# Fitting a minibinder to a helical face of a ubiquinol-cytochrome c chaperone domain

How can a small protein cover a surface that is oily in the middle and charged around the edge? That is the problem posed by this ubiquinol-cytochrome c chaperone domain-containing protein from Hyphomonadaceae. Burying nonpolar surface is generally favorable, but a polar group that loses its surrounding water needs a new partner. All structures and binding effects described here are inferred by computation, not observed in experiments.

Target sequence: MAVWQAESTHMMFLSRLFPHRARKSEAASRILEGLTAQARQPVLFAENRIRDTFDGRFEAIALHSALLVRRLNAVGPAGNELVSVVMNRLFSQFDYAYRQNAVGDLVVGKKMRKLAEAFAGRMKAYQAGLDGNEPLNEVIFRNLFNGAEGADTEAMTSYVRAVSEKLADSSDDEMLGGRFEWPAADAFFMN

Starting binder, 63 residues: MTYAELEKKYGDDGITLYFLLPAVRAYKKRSKSKKLIEEFEQYVKDFAIKNPGLDVDEILKSL

Co-folded model of the target and the binder:
Amino acid sequence: MAVWQAESTHMMFLSRLFPHRARKSEAASRILEGLTAQARQPVLFAENRIRDTFDGRFEAIALHSALLVRRLNAVGPAGNELVSVVMNRLFSQFDYAYRQNAVGDLVVGKKMRKLAEAFAGRMKAYQAGLDGNEPLNEVIFRNLFNGAEGADTEAMTSYVRAVSEKLADSSDDEMLGGRFEWPAADAFFMN
Amino acid sequence: MTYAELEKKYGDDGITLYFLLPAVRAYKKRSKSKKLIEEFEQYVKDFAIKNPGLDVDEILKSL
Repeated sequence: MAVWQAESTHMMFLSRLFPHRARKSEAASRILEGLTAQARQPVLFAENRIRDTFDGRFEAIALHSALLVRRLNAVGPAGNELVSVVMNRLFSQFDYAYRQNAVGDLVVGKKMRKLAEAFAGRMKAYQAGLDGNEPLNEVIFRNLFNGAEGADTEAMTSYVRAVSEKLADSSDDEMLGGRFEWPAADAFFMN
Repeated sequence: MTYAELEKKYGDDGITLYFLLPAVRAYKKRSKSKKLIEEFEQYVKDFAIKNPGLDVDEILKSL
């Protein structure tokens, strides 16, 4: 028996006793997997795009999280609950990643507080850009590219708008099931 | 409370609180130091107290 099959058996047992909890857990897992896969697409990372560093990977995750939180909050209470589960799991992955990089427990606590502050700042900035209260291209330039000259901000802005539109076009039921699609990023970045 | 409700009522502090909750929950899962967990929880509670009208007891239950 494979190790993952033992975990699947445990989830099957719980899903028979607590079906609503099991379905939300499965949707959250699909959403987190899709979020991280979308944010790690190699095409997003290049000299004139996001830097392929720890900080750049954080910026990519924070951006895609902002788009997801915005969309799931628009569903209402069920979407708010689901995205909260996704954020709990995402932050657990960050805590784990710090510890895997030999960060001591005291410092992990400080880094997790800084992480929350950074996510809050990015969330506020991206929502302002998506609402039209600030130019989205300027928000992207400042936050995703850290003001780096030569960044292809126009292409990235077009990609971000396409992600927002794709998520908006998905039904609330598709969103709540974690069965929605992200747009292919390749179309926005020509080499 | 939702992102939108916290933002509307408390502004930037509400947004920060929204993300402090998953941060402290993640930390509690792996830390072996009861003292450091309590310090982080107290940081979140102190942050919430700065915003009158927050239900500190409800926040405690979520941790």

The site is built from helices. The target's Met87, Phe91, Met112, Ala116, Phe119, Ala120 and Met123 form a nonpolar patch, bordered by Asp95, Arg99, Asp105, Arg113, Glu117 and Lys124. The binder lays its second helix along the patch, with its first and third helices touching the margins. Each candidate mutates the best design so far and is compared with it.

## 1. Ala26Tyr and Arg30Tyr

Ala26Tyr with Arg30Tyr, both in the binder's second helix, is predicted to destabilize the complex severely. Ala26 originally rests against the target's Phe91 and Ser92, while Arg30 hydrogen-bonds to Ser92 and forms a salt bridge with Asp95. The candidate cannot be placed reliably, so its new contacts are unknown. Crowding by the added rings is one possible cause.

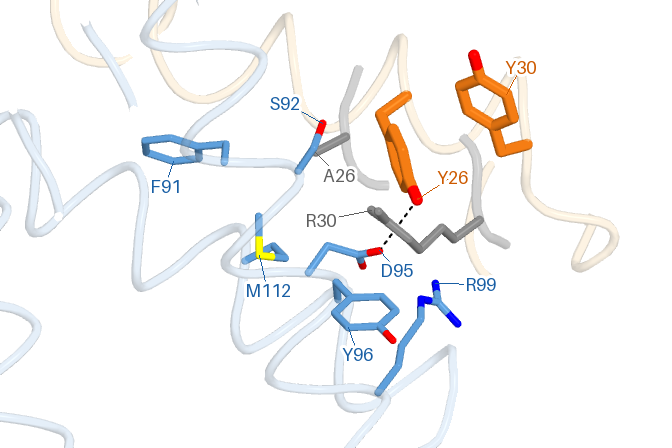
Ala26Tyr and Arg30Tyr near the target's Phe91, Ser92, Asp95 and Arg99, with old side chains gray, new ones orange and target residues blue. In every panel, a dashed line is a polar contact in that particular model; only those that persist from model to model count as bonds in the text.

## 2. Tyr27Asn and Arg30Val

With Tyr27Asn and Arg30Val, predicted affinity falls. The binder's Tyr27 hydrogen-bonds to both the side chain and backbone of the target's Asp105 and lies against Val108 and Gly109; the shorter asparagine only grazes them. Val30 keeps contact with the target's Arg99 but gives up arginine's polar bonds. New hydrogen bonds elsewhere, to Ser84 and Asp105, apparently do not compensate.

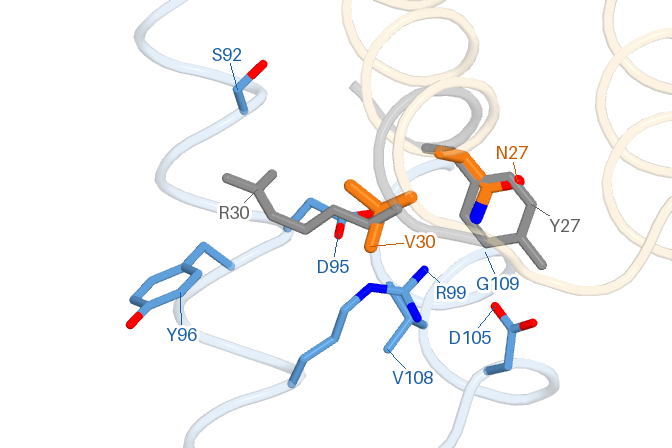
Tyr27Asn and Arg30Val beside the target's Asp95, Arg99, Asp105 and Val108.

## 3. Phe19Ile and Ala23Tyr

The candidate carrying Phe19Ile and Ala23Tyr is expected to be a much weaker binder. The binder's Phe19 spans the nonpolar patch, whereas isoleucine keeps the target's Phe91, Ala116 and Phe119 but loses Met87, Ala120 and Met123. Tyr23 gains a hydrogen bond to the target's Asp95, but lacks alanine's contact with Phe91. The whole binder shifts, suggesting that a smaller side chain at one position and a larger one at the next turn spoil the fit.

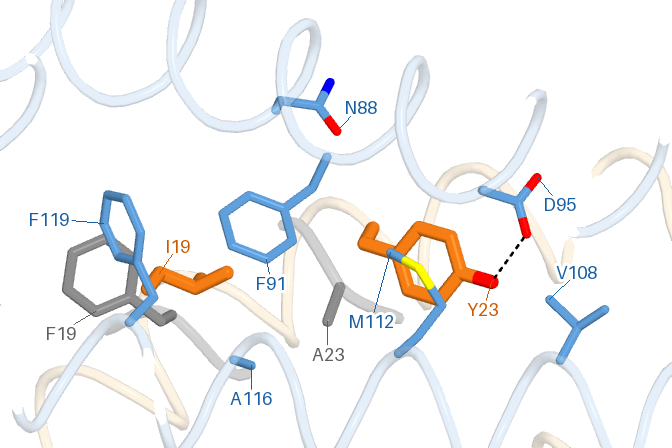
Phe19Ile and Ala23Tyr with the target's Phe91, Asp95, Met112 and Phe119.

## 4. Phe19His and Ser33Ala

Phe19His with Ser33Ala underperforms badly in silico, and no dependable binding arrangement emerges. Ser33, in a binder loop, only brushes the target's Asp105 to begin with. Suspicion therefore falls on histidine, whose smaller, polar ring would replace phenylalanine among nonpolar neighbors.

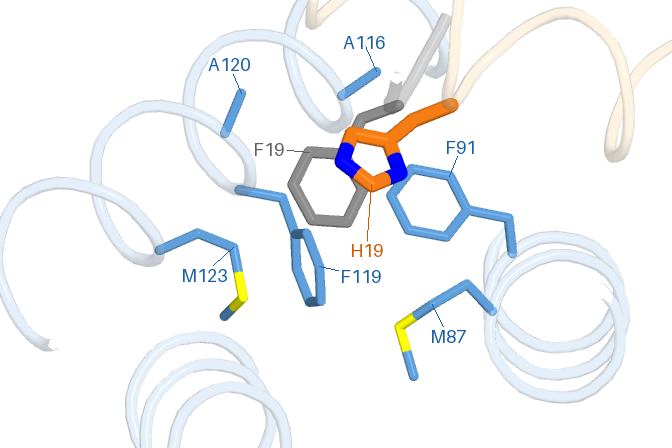
Phe19His among the target's Met87, Phe91, Phe119 and Met123.

## 5. Asp12Glu and Ala26Phe

Predicted affinity is far lower with Asp12Glu and Ala26Phe, and the binder's placement is uncertain. Its Asp12 forms a salt bridge with the target's Lys124, and glutamate preserves the charge needed for that. Phenylalanine is the more drastic change: as in candidate 1, a ring replaces the methyl group facing the target's Phe91 and Ser92. Position 26 may simply lack room.

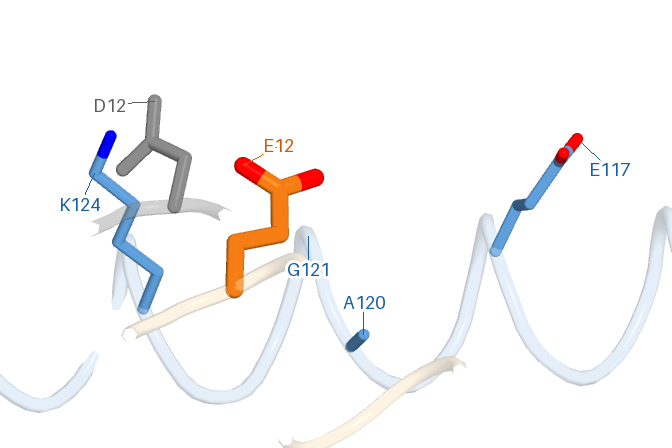
Asp12Glu near the target's Glu117, Ala120 and Lys124.

## 6. Tyr3Phe and Ala23Thr

Together, Tyr3Phe and Ala23Thr are predicted to destabilize the complex greatly, leaving no trustworthy structure to inspect. Tyr3, in the binder's first helix, originally meets the target's Val69 and Met123, and the mutation removes only its hydroxyl. Ala23 nestles against the target's Phe91 and Met112, where a branched, polar threonine may fit poorly. The two effects cannot be separated.

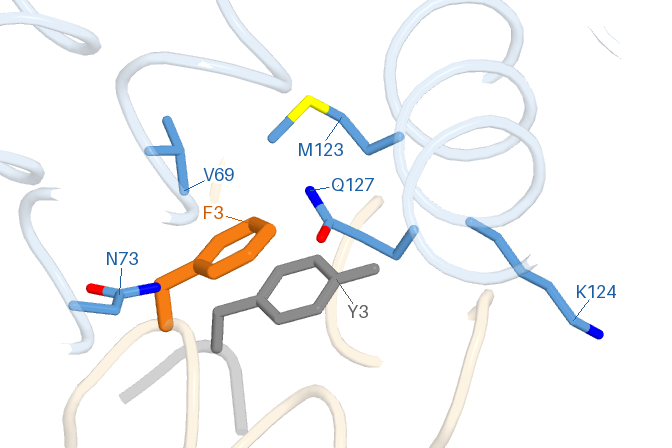
Tyr3Phe beside the target's Val69, Asn73, Met123 and Gln127.

## 7. Leu20Ala and Tyr27Trp

Leu20Ala with Tyr27Trp gives what is expected to be a weaker binder. Tryptophan retains tyrosine's hydrogen bonds to the target's Asp105 and its contacts with Val108 and Gly109. Ala20, however, scarcely reaches the target's Ala116, which leucine covers, and the binder's Phe40 loses touch with Gly109. Either a gap at position 20 or the bulkier ring at 27 could loosen the packing.

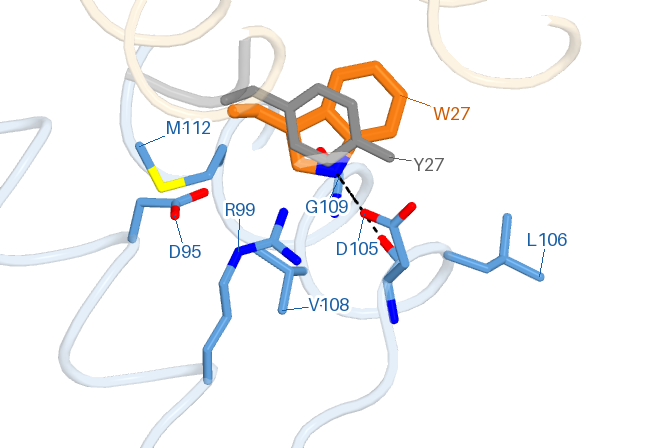
Tyr27Trp with the target's Asp105, Val108 and Gly109.

## 8. Phe19Leu and Arg25Tyr

Predicted affinity falls with Phe19Leu and Arg25Tyr. Leucine stays in the nonpolar patch but misses the target's Met87 and Met123, suggesting that oiliness alone cannot substitute for the reach of a ring. Tyr25 leans on the target's Asn88 without arginine's hydrogen bond, which may add to the cost.

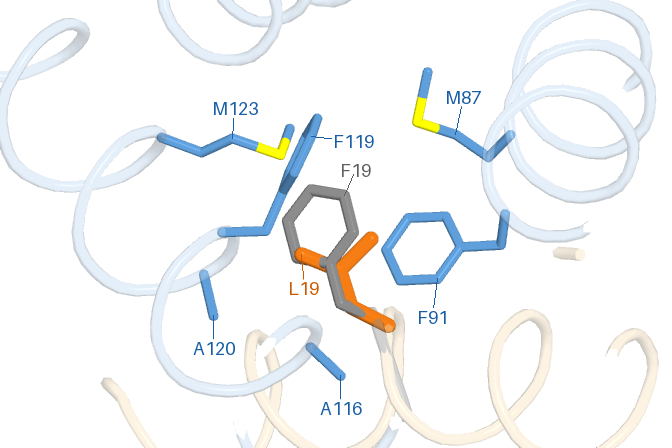
Phe19Leu amid the target's Met87, Phe91, Ala120 and Met123.

## 9. Ile15Val and Phe40Tyr

Ile15Val with Phe40Tyr leaves predicted affinity essentially unchanged. The shorter Val15 keeps the target's Ala120 but lets go of Lys124. In the binder's third helix, Tyr40 trades contact with the target's Met112 for a hydrogen bond to the backbone of Arg113. Gains and losses may cancel, and the starting design remains the best design so far.

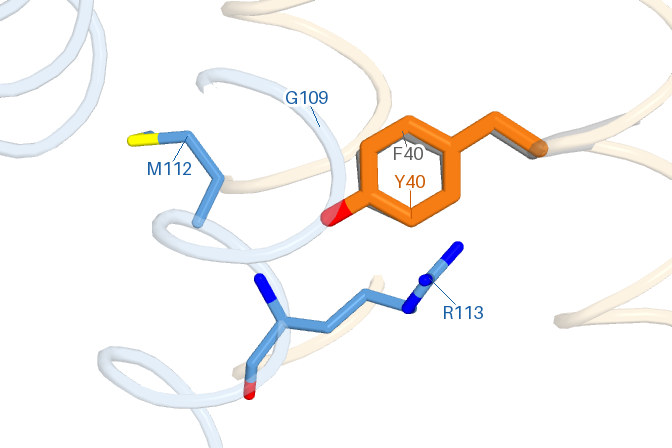
Phe40Tyr beside the target's Gly109, Met112 and Arg113.

## 10. Phe19Ile and Arg25Leu

The pair Phe19Ile and Arg25Leu underperforms by a wide margin in silico, with no reliable placement on the target. Leucine cannot make Arg25's hydrogen bond to the target's Asn88. Isoleucine at binder position 19 has now fared poorly with different partners, strengthening the inference that it fills the patch inadequately.

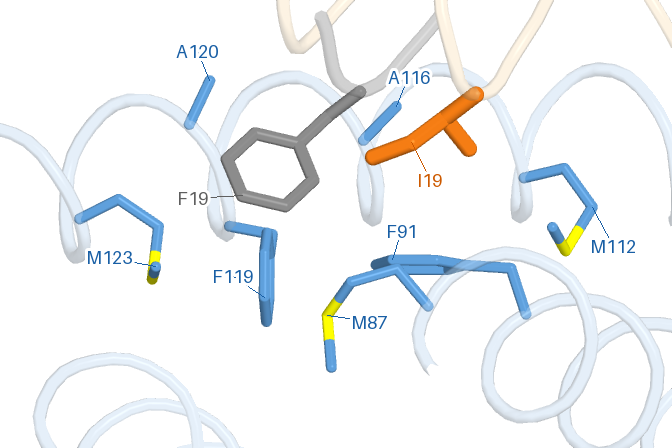
Phe19Ile with the target's Met87, Phe91, Phe119 and Met123.

## 11. Thr2Asn and Arg30Tyr

With Thr2Asn and Arg30Tyr, predicted affinity holds steady, and neither mutation is kept. Asn2, near the binder's N-terminus, touches the target's Asn80 as threonine does. Tyr30 forgoes arginine's hydrogen bonds and salt bridge but lies along the target's Ser92, Asp95, Tyr96 and Arg99. Since tyrosine is tolerated here, Ala26Tyr becomes the likely cause of candidate 1's result.

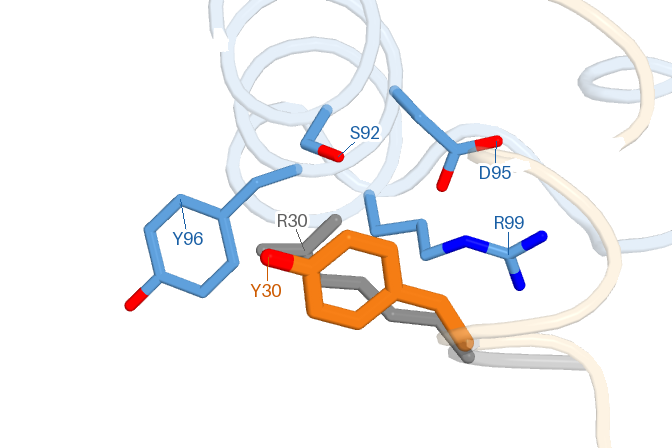
Arg30Tyr along the target's Ser92, Asp95, Tyr96 and Arg99.

## 12. Tyr18Phe and Pro22Val

Predicted affinity rises with Tyr18Phe and Pro22Val, and both are carried forward. The binder's Tyr18 only skims the target's Val83 and Ser84, whereas Phe18 settles against Ser84 and Met87. Val22 keeps proline's contacts with Asn88 and Phe91 and also reaches Met87. Covering this methionine plausibly helps, as may restoring a backbone NH within the helix, though neither mutation can be credited alone.

Elsewhere, the binder's Ala4 meets the target's Asn80, and the salt bridge to Lys124 gives way to hydrogen bonds from binder Thr16 and the Asp12 backbone.

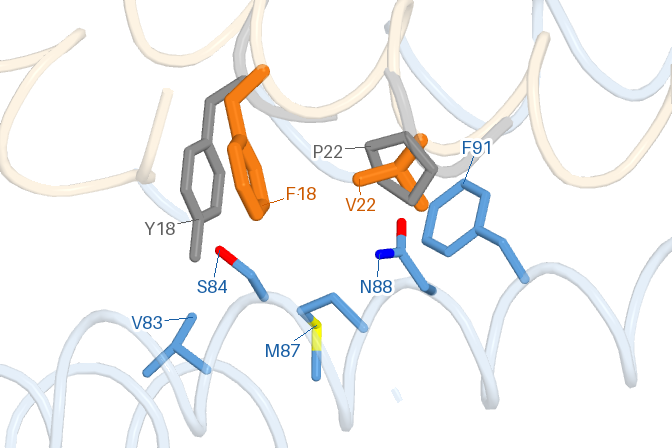
Pro22Val and Tyr18Phe near the target's Ser84, Met87, Asn88 and Phe91.

## 13. Ile49Lys and Pro52Leu

Adding Ile49Lys and Pro52Leu is predicted to stabilize the complex, and this candidate becomes the best design so far. Both positions lie in the binder's third helix, without lasting contact with the target before or after. The binder's Arg25 now rests against the target's Asn88, but contacts do not really explain the gain. An effect on the binder's own fold is possible.

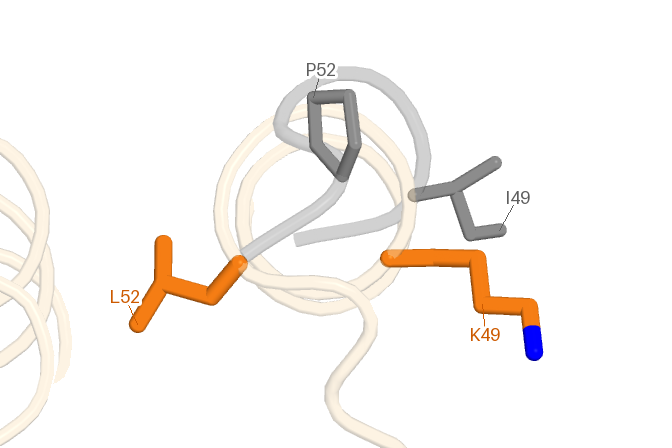
Ile49Lys and Pro52Leu, with no target residue near enough to draw.

## 14. Phe19Tyr and Tyr43Leu

Phe19Tyr with Tyr43Leu performs about as well in silico as the best design so far, and is not adopted. Tyr19 preserves phenylalanine's contacts, including the target's Met87 and Met123, consistent with a need for a six-membered aromatic ring. Leu43, in the binder's third helix, still touches the target's Arg113 but loses tyrosine's hydrogen bond to Glu117.

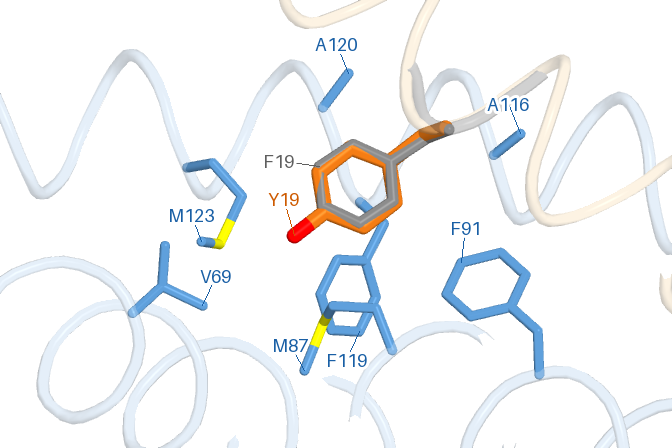
Phe19Tyr among the target's Met87, Phe91, Phe119 and Met123.

## 15. Arg30Gln and Tyr43Phe

Arg30Gln and Tyr43Phe make no clear difference to predicted affinity, so neither is retained. Gln30 touches the target's Asp95 and Arg99 without arginine's polar bonds, and Phe43 keeps Arg113 while losing Glu117. Such bonds at the edge of an interface may be worth little because water competes for the same groups.

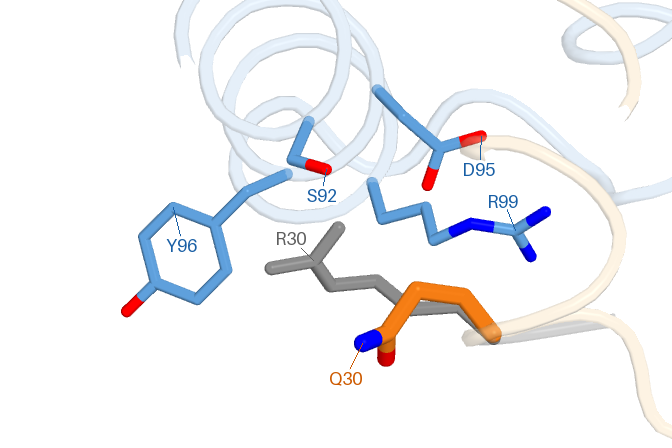
Arg30Gln beside the target's Ser92, Asp95, Tyr96 and Arg99.

## The resulting design

The best design overall is candidate 13, which carries Tyr18Phe, Pro22Val, Ile49Lys and Pro52Leu. Its interface is modelled with confidence, and its predicted affinity is much higher than that of the starting binder.

Final sequence: MTYAELEKKYGDDGITLFFLLVAVRAYKKRSKSKKLIEEFEQYVKDFAKKNLGLDVDEILKSL

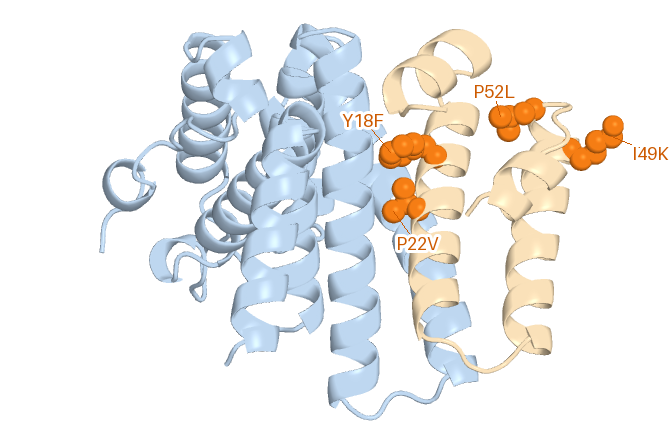
The whole final complex, with the target pale blue, the binder pale orange and side chains that differ from the start as orange spheres.

## What this target wants from a binder

Because mutations come in pairs, preferences at single positions are inferences. The predictions favor a second helix that fits the nonpolar patch closely: phenylalanine or tyrosine at binder position 19, nonpolar Phe18 and Val22 over the target's Met87, and small alanines at 23 and 26 against its Phe91. They also favor keeping binder Leu20 on the target's Ala116 and Tyr27 bonded to its Asp105. Away from the interface, Lys49 and Leu52 are favored as a pair.

The margins appear more forgiving, with binder positions 2, 15, 30, 40 and 43 accepting some substitutions, even ones that remove a salt bridge or hydrogen bond. The predictions argue against aliphatic side chains or histidine at 19, larger side chains at 23 or 26, and shortening 27 and 30 together.